The target was a DUF3240 domain-containing protein from Hyphomicrobiales, or possibly one domain of it: MDQPVCKLTLVYLPASEAHIVELMLNADPPLQGFTTFEAEGHGHSFSNATMRERVRGRIARGMLIVVLPRVRVPSLLDEIRVKAAIADLVYWVEPVDAFGRLAPVTASSHGADTVTE

The starting binder was an antibody Fv: VH: DVQLQESGPSLVKPSQTLSLTCSVTGDSRKIYAVSWIRKFPGNRLEYMGYVAKNGRTYYNPSLKSRISITRDTSKNQYYLDLNSVTTEDTATYYCANFFLSYWGQGTLVTVSA VL: DIVLTQSPATLSVTPGNSVSLSCRASQSIGKLLHWYQQKSHESPRLLIKYSSERVSGIPSRFSGSGSGTDFTLSINSVETEDFGMYFCQQSKEPPYTFGGGTKLEIK

Predicted complex (target, then binder):
């Protein structure tokens, strides 16, 4: 809570997903959880596109979002760049005003906040 | 702290389907995809393919028409099916994580009449 | 497919001497080359990742070098437990192929 955190978003070819996810799961120190989802990219360049994707002008893409300390971003991106052989990776970083886990209310902890800093 | 272990029959007849299970234990949260590799007599290793937890697969083109790799993430089990086997499919079969840093002990499968 | 060619096929060495094993890729793979040891009746054991990064727990007598197409695994002062098969493997693009192996045996 008292470390500056940011949101890192990655967009990549689906074939790169296993590399990226495995790197993220095995990061040291460990990262908080992250989310992946499928998307379609739109644009003018389709250097790794299939014939069908070139005709449609849309390319399947994987996306990953993670909230992490800002200081971790450069080293994480460098590790992905070097070790995952990524040809088409787009990323951006956004500030995060607040980040936390909303704790469930329980009988034993009802009168006490279980969120720790 | 991840362990992988292969299980399945050690003898399969020609033309049948070879079916193996890889069970993943320990810190399985570090595993997103499981690869299958086989070692032929004569020490040649062949990368067969992988399946990720989201179901995405890759199959070696040399096996594409015969191979299926699936998973049950609730059991942490990953499955290899190789159809229409011949004696040339006799090998030791391994499962491993995506980066091939954790390997099972391997299981010898003999294809013989 | 990226072909990895290992040489020599067999390398005989007296314990205490040093050896080098070669792996050549059919196209540039950067540093995406990994080295495995496999002793009789055992699974492959990752020794070196990304050409030169020794895996935790691997003795310091093992080292790797190279980039692009030419890679070397070096074993300084070979010990009796080092005898067995050594394979290189690439992670640049699937299928993630292996070399044909080098057998390290006692002279």
């Amino acid at each position: 809570m008292d470390q500056p955190v940011c949101k890192l978003t990655l967009v990549y070819l689906p074939a790169s997903e296993a590399h990226i996810v495995e790197l993220m799961l095995n990061a040291d120190p460990p990262l908080q959880g992250f989310t992946t989802f499928e998307a379609e990219g739109h644009g003018h360049s389709f250097s790794n596109a299939t014939m069908r994707e070139r005709v449609r002008g849309r390319i399947a893409r994987g996306m990953l979002i993670v909230v992490l300390p800002r200081v971790r971003v450069p080293s994480l991106l460098d590790e992905i760049r070097v070790k995952a052989a990524i040809a088409d990776l787009v990323y951006w970083v956004e500030p995060v005003d607040a980040f936390g886990r909303l704790a469930p209310v329980t009988a034993s902890s009802h009168g006490a906040d279980t969120v720790t800093e | 702290d991840v362990q992988l272990q292969e299980s399945g029959p050690s003898l399969v007849k020609p033309s049948q389907t070879l079916s193996l299970t890889c069970s993943v234990t320990g810190d399985s949260r570090k595993i997103y995809a499981v690869s299958w590799i086989r070692k032929f007599p004569g020490n040649r290793l062949e990368y067969m393919g992988y399946v990720a937890k989201n179901g995405r697969t890759y199959y070696n083109p040399s096996l594409k028409s015969r191979i299926s790799i699936t998973r049950d993430t609730s059991k942490n089990q990953y499955y290899l099916d190789l159809n229409s086997v011949t004696t040339e499919d006799t090998a030791t079969y391994y499962c491993a994580n995506f980066f091939l840093s954790y390997w099972g002990q391997g299981t010898l499968v003999t294809v013989s009449a | 497919d990226i072909v990895l060619t290992q040489s020599p096929a067999t390398l005989s060495v007296t314990p205490g001497n040093s050896v080098s094993l070669s792996c050549r890729a059919s196209q540039s793979i950067g540093k995406l080359l990994h080295w495995y040891q496999q002793k009789s009746h055992e699974s492959p054991r990752l020794l070196i990742k990304y050409s030169s990064e020794r895996v935790s727990g691997i003795p310091s007598r093992f080292s790797g070098s190279g980039s692009g197409t030419d890679f070397t695994l070096s074993i300084n002062s070979v010990e009796t437990e080092d005898f067995g098969m050594y394979f290189c493997q690439q992670s640049k693009e699937p299928p993630y192929t292996f070399g044909g192996g080098t057998k390290l045996e006692i002279k």

The site centered on a helical stretch of the target from Pro14 to Asn26, with a second patch around Val82 and Lys83. Binder residues carry the label VH or VL, and numbering is sequential along each chain. Every structure and outcome described here was computed, and nothing was measured.

In the starting model, VH lay along the helix. VH Tyr32, Ala33, Phe98 and Phe99 gathered around target Glu22, while VH Asn54 and Arg56 met target Glu17. VL reached the second patch, with VL Leu32, Tyr50 and Glu53 surrounding target Lys83. Each mutant was made from, and compared with, the best design so far, called the template.

The first mutant combined VH alanine 33 to aspartate, VH tyrosine 50 to glutamine, VH phenylalanine 98 to threonine and VL leucine 32 to proline, and was far inferior by the score. In the template, the VH Ala33 backbone hydrogen-bonded to target Glu22, both aromatic rings touched target Ala18, and VL Leu32 lay against target Lys83 and Ala85. The mutant could not be placed reliably. An acid beside Glu22 and the loss of two rings were plausible causes, but none was isolated.

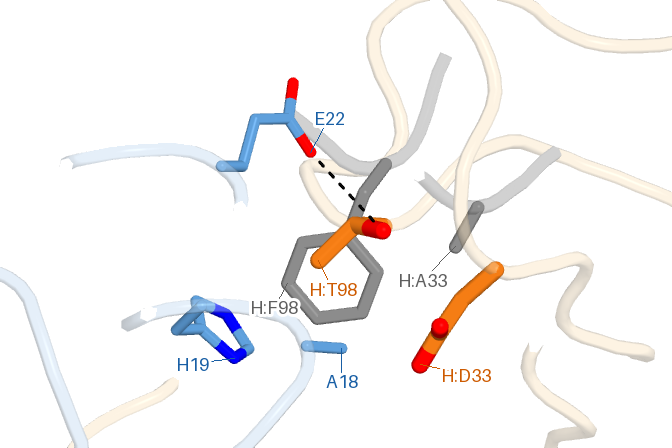
VH phenylalanine 98 to threonine and alanine 33 to aspartate, with old side chains gray, new ones orange, and target Ala18, His19 and Glu22 blue. Dashes in these pictures mark polar contacts in a single prediction; a bond that most other predictions lack is treated as absent in the text.

Combining VH tyrosine 32 to histidine, VH arginine 56 to aspartate, VH phenylalanine 99 to asparagine and VL leucine 32 to valine gave a large predicted loss. VH Tyr32 and Phe99 had covered much of the helix, and VH Arg56 had formed a salt bridge with target Glu17. No dependable complex emerged, so reduced hydrophobic contact and repulsion from Glu17 remained conjectures.

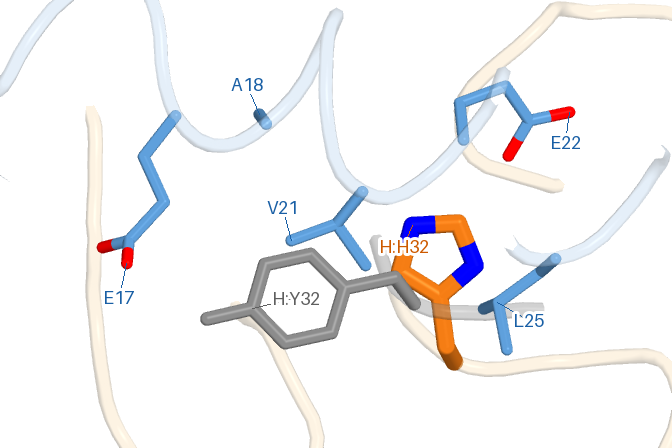
VH tyrosine 32 to histidine, beside target Glu17, Ala18, Val21, Glu22 and Leu25.

The single mutation VH asparagine 97 to tyrosine was computed to be highly unfavorable. This CDR-H3 asparagine had only grazed target Glu22, yet replacing it left the binding geometry uncertain. The position may have had no room for a ring.

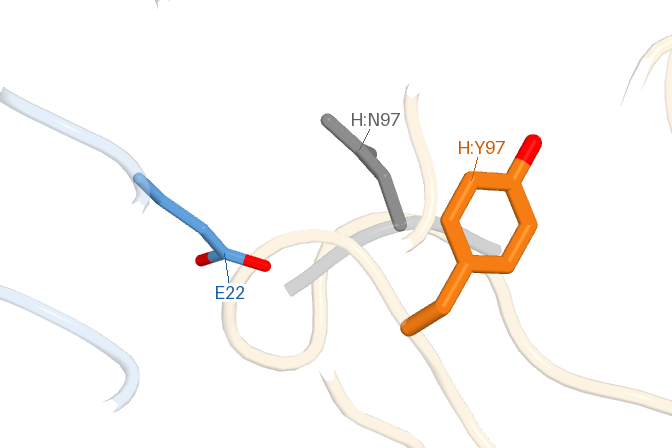
VH asparagine 97 to tyrosine, near target Glu22.

Changing VL tyrosine 50 to glutamate produced a poorer predicted binder. Both side chains rested against target Lys83, but in the mutant that lysine lost its salt bridge to VL Glu53 and sat near the like charge of VL Lys49. VH Phe98 also lost contact with target Glu22, although VH Asn97 gained a hydrogen bond there. A ring apparently suited the lysine's hydrocarbon stem better than an added acid did.

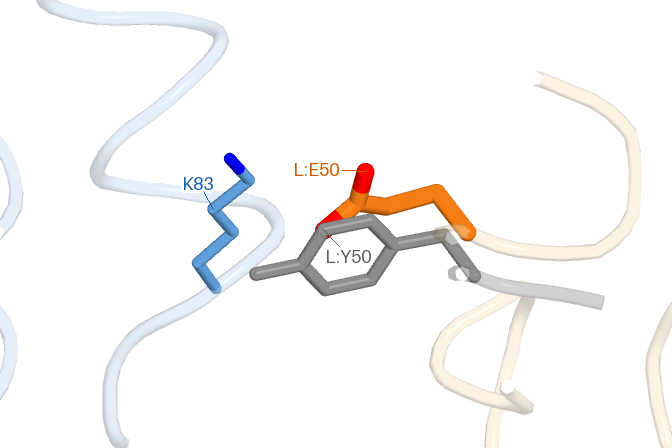
VL tyrosine 50 to glutamate, beside target Lys83.

A mutant carrying VH alanine 33 to leucine, VH phenylalanine 99 to isoleucine, VL tyrosine 50 to isoleucine and VL tyrosine 96 to tryptophan was greatly inferior by the score. The original residues had contacted target His19, Glu22, Leu23 and Lys83, whereas the mutant had no trustworthy placement. Since all the replacements were hydrophobic, shape may have been at fault, although no single mutation could be blamed.

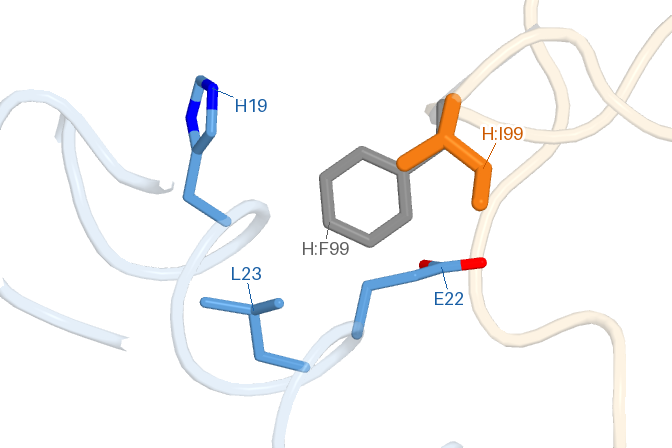
VH phenylalanine 99 to isoleucine, superimposed on the template's pose, with target His19, Glu22 and Leu23.

VH tyrosine 50 to valine brought a predicted loss. The CDR-H2 ring had rested on target Ala18, while valine made no consistent contact. The shorter side chain probably could not reach the helix.

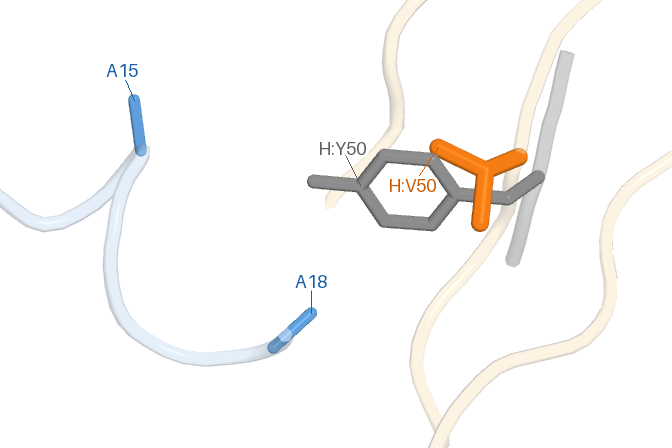
VH tyrosine 50 to valine, near target Ala15 and Ala18.

Four VH mutations, arginine 29 to lysine, lysine 30 to threonine, alanine 33 to serine and phenylalanine 98 to tryptophan, were together computed to be unfavorable. VH Trp98 kept the old ring's contacts and added a hydrogen bond to target His19. However, VH positions 30 and 33 lost their backbone hydrogen bonds to target Asn26 and Glu22, respectively, which may have outweighed the addition.

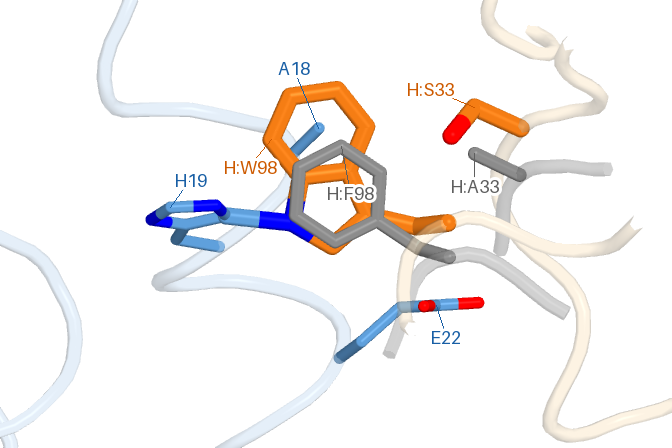
VH phenylalanine 98 to tryptophan and alanine 33 to serine, with target Ala18, His19 and Glu22.

VL glutamate 53 to aspartate left the score essentially unchanged. Aspartate, shorter by one methylene group, no longer formed the salt bridge to target Lys83, suggesting that this pairing contributed little. The starting design remained the template.

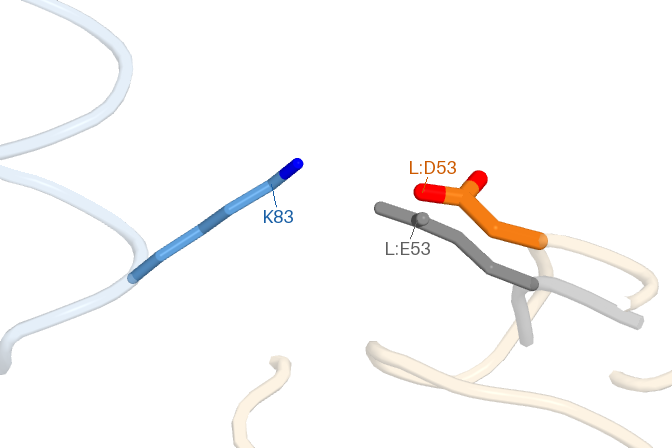
VL glutamate 53 to aspartate, near target Lys83.

VH phenylalanine 99 to leucine yielded a predicted gain. Leucine preserved the packing against target Glu22 and Leu23, and its backbone now hydrogen-bonded to Glu22. Hydrogen bonds also appeared from VH Asn97 to target Glu22 and from VH Tyr102 to target Asn26, while VH Arg56 lost its salt bridge to target Glu17. Leucine's size and shape may have let CDR-H3 settle more closely against the helix. This mutant became the template.

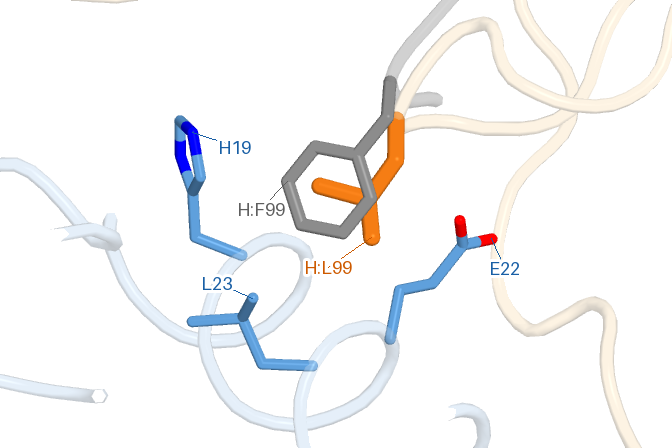
VH phenylalanine 99 to leucine, beside target His19, Glu22 and Leu23.

VH phenylalanine 98 to lysine was computed to be about neutral and was not retained. Lysine kept the packing against target Ala18 and Glu22 and the backbone hydrogen bond to Glu22, while VH Leu99 took over contact with target His19. A long aliphatic stem could apparently stand in for the ring.

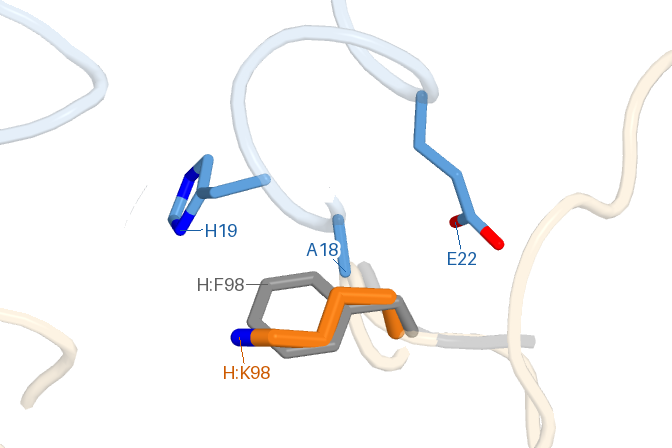
VH phenylalanine 98 to lysine, with target Ala18, His19 and Glu22.

Together, VH isoleucine 31 to valine, VH tyrosine 32 to tryptophan, VH asparagine 97 to glycine and VL glutamate 53 to proline made a poorer predicted binder. Of the tyrosine's contacts, VH Trp32 kept only target Val21, and the other new residues made no lasting contact. Target Glu22 lost its hydrogen bonds to VH positions 32, 97, 98 and 99. New salt bridges from VH Arg56 to target Glu17 and Glu38 seemingly could not compensate.

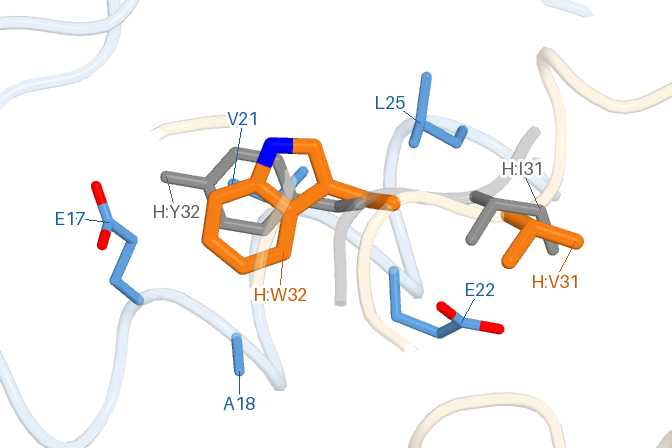
VH tyrosine 32 to tryptophan and isoleucine 31 to valine, with target Glu17, Ala18, Val21, Glu22 and Leu25.

With VL lysine 31 to leucine, the score stayed about level. The lysine had made no regular contact, and leucine only brushed target Val82. The salt bridge between VH Arg56 and target Glu17 returned without evident benefit, and the mutation was not kept.

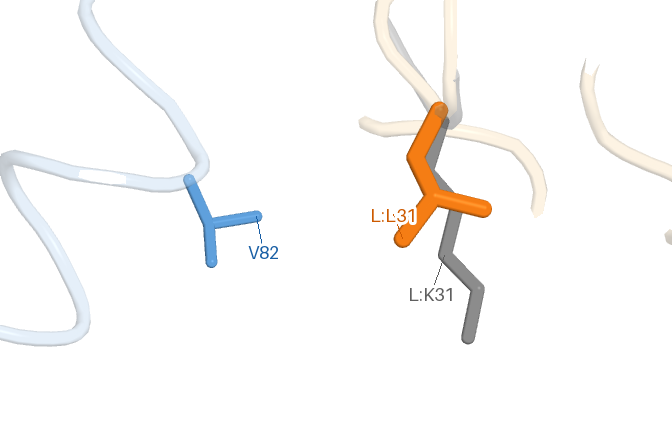
VL lysine 31 to leucine, near target Val82.

The combination of VH asparagine 54 to glutamine, VH arginine 56 to lysine, VH tyrosine 102 to asparagine and VL tyrosine 50 to phenylalanine was inferior by the score. VH Gln54 still hydrogen-bonded to target Glu17, and VL Phe50 still lay against target Lys83. However, VH positions 56 and 102 let go of target Pro14 and Asn26, VH Tyr32 packed less extensively, and VH Ala33 lost its backbone bond to target Glu22. Several small disturbances may have accumulated.

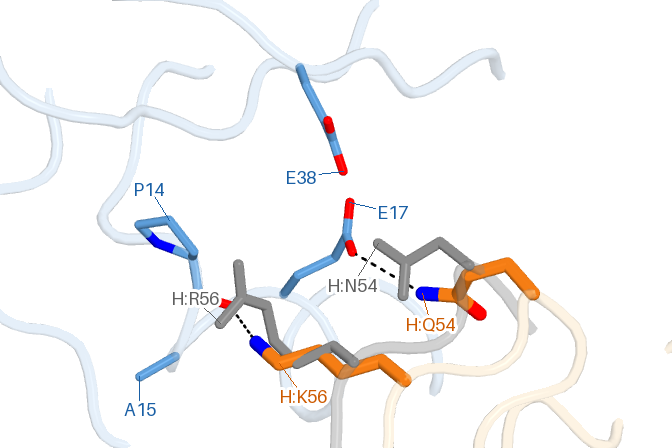
VH arginine 56 to lysine and asparagine 54 to glutamine, with target Pro14, Ala15, Glu17 and Glu38.

VH tyrosine 32 to arginine caused a large predicted loss. Tyrosine had spanned target Glu17, Ala18, Val21 and Glu22, hydrogen-bonding to both acids. Despite its complementary charge, arginine merely lay against target Val21 and Leu25, and the hydrogen bonds from VH Lys30, Ala33 and Asn97 disappeared. The tyrosine therefore seemed to position its neighbors as well as cover the helix.

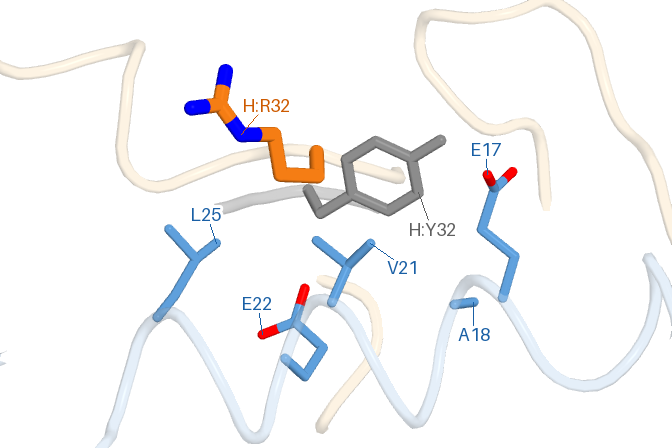
VH tyrosine 32 to arginine, beside target Glu17, Ala18, Val21, Glu22 and Leu25.

A mutant with VH lysine 30 to arginine, VH arginine 56 to tyrosine, VL leucine 32 to asparagine and VL proline 94 to leucine was superior by the score. VH position 30 exchanged its bond to target Asn26 for one to the target Leu25 backbone, and VH position 56 shifted its packing from target Pro14 to Ala15. VL Asn32 replaced packing against target Lys83 and Ala85 with a hydrogen bond to the target Val82 backbone, while VL position 94 made no persistent contact before or after. VH Tyr50 and Asn54 left target Ala18 and Glu17 to bond with the backbone of target Ala15 and Pro14, respectively. These main-chain bonds may explain the predicted gain, but no mutation was tested alone. All four were kept.

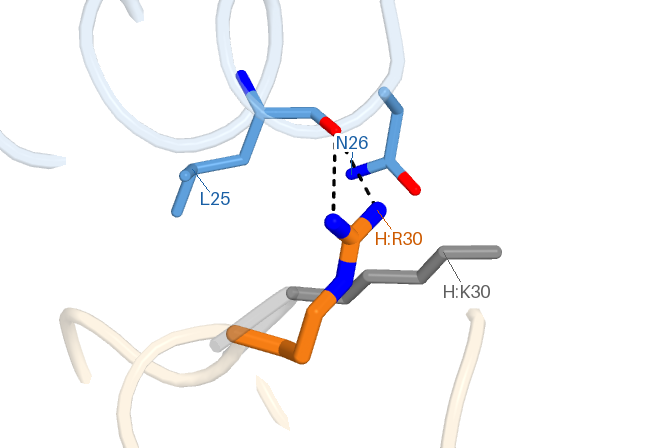
VH lysine 30 to arginine, near target Leu25 and Asn26.

This last mutant, which also carried VH phenylalanine 99 to leucine, was the best design overall. It was a far better predicted binder than the start, and its interface was modelled with confidence.

Its sequence was: VH: DVQLQESGPSLVKPSQTLSLTCSVTGDSRRIYAVSWIRKFPGNRLEYMGYVAKNGYTYYNPSLKSRISITRDTSKNQYYLDLNSVTTEDTATYYCANFLLSYWGQGTLVTVSA VL: DIVLTQSPATLSVTPGNSVSLSCRASQSIGKNLHWYQQKSHESPRLLIKYSSERVSGIPSRFSGSGSGTDFTLSINSVETEDFGMYFCQQSKELPYTFGGGTKLEIK

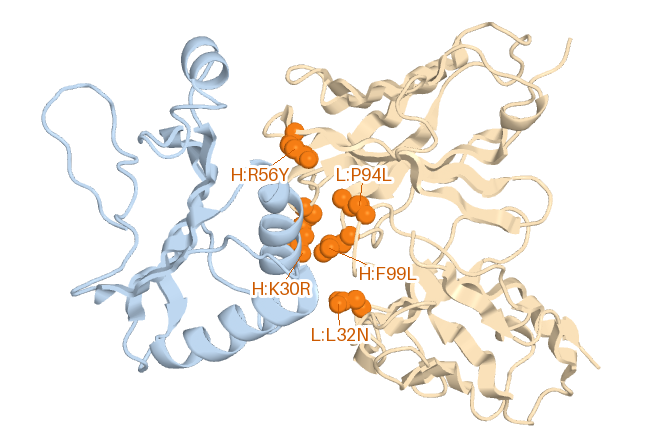
The final complex, with the target pale blue, the binder pale orange, and side chains that differ from the start as orange spheres.

The predictions favored an interface organized around target Glu22, with hydrogen bonds from VH Asn97 and from the backbone of VH positions 32, 33, 98 and 99. They favored tyrosine at VH 32, a compact asparagine at VH 97, and leucine over phenylalanine at VH 99. VH 98 accepted phenylalanine or lysine, while alanine at VH 33 was replaced only in combinations, all unfavorable. Tyrosine was preferred to valine at VH 50 and to glutamate at VL 50. At the rim, VH Arg30, VH Tyr56 and VL Asn32 were favored as part of a set that added hydrogen bonds to the target backbone.

The changes to avoid, by these predictions, were a bulky ring at VH 97, arginine at VH 32, and combinations that broke the hydrogen bonds around target Glu22. Charge pairing alone was a poor guide, since salt bridges to target Glu17 and Lys83 could be lost without a predicted penalty. The models favored side chains that fitted the helix closely and left the binder's backbone in position to hydrogen-bond to it.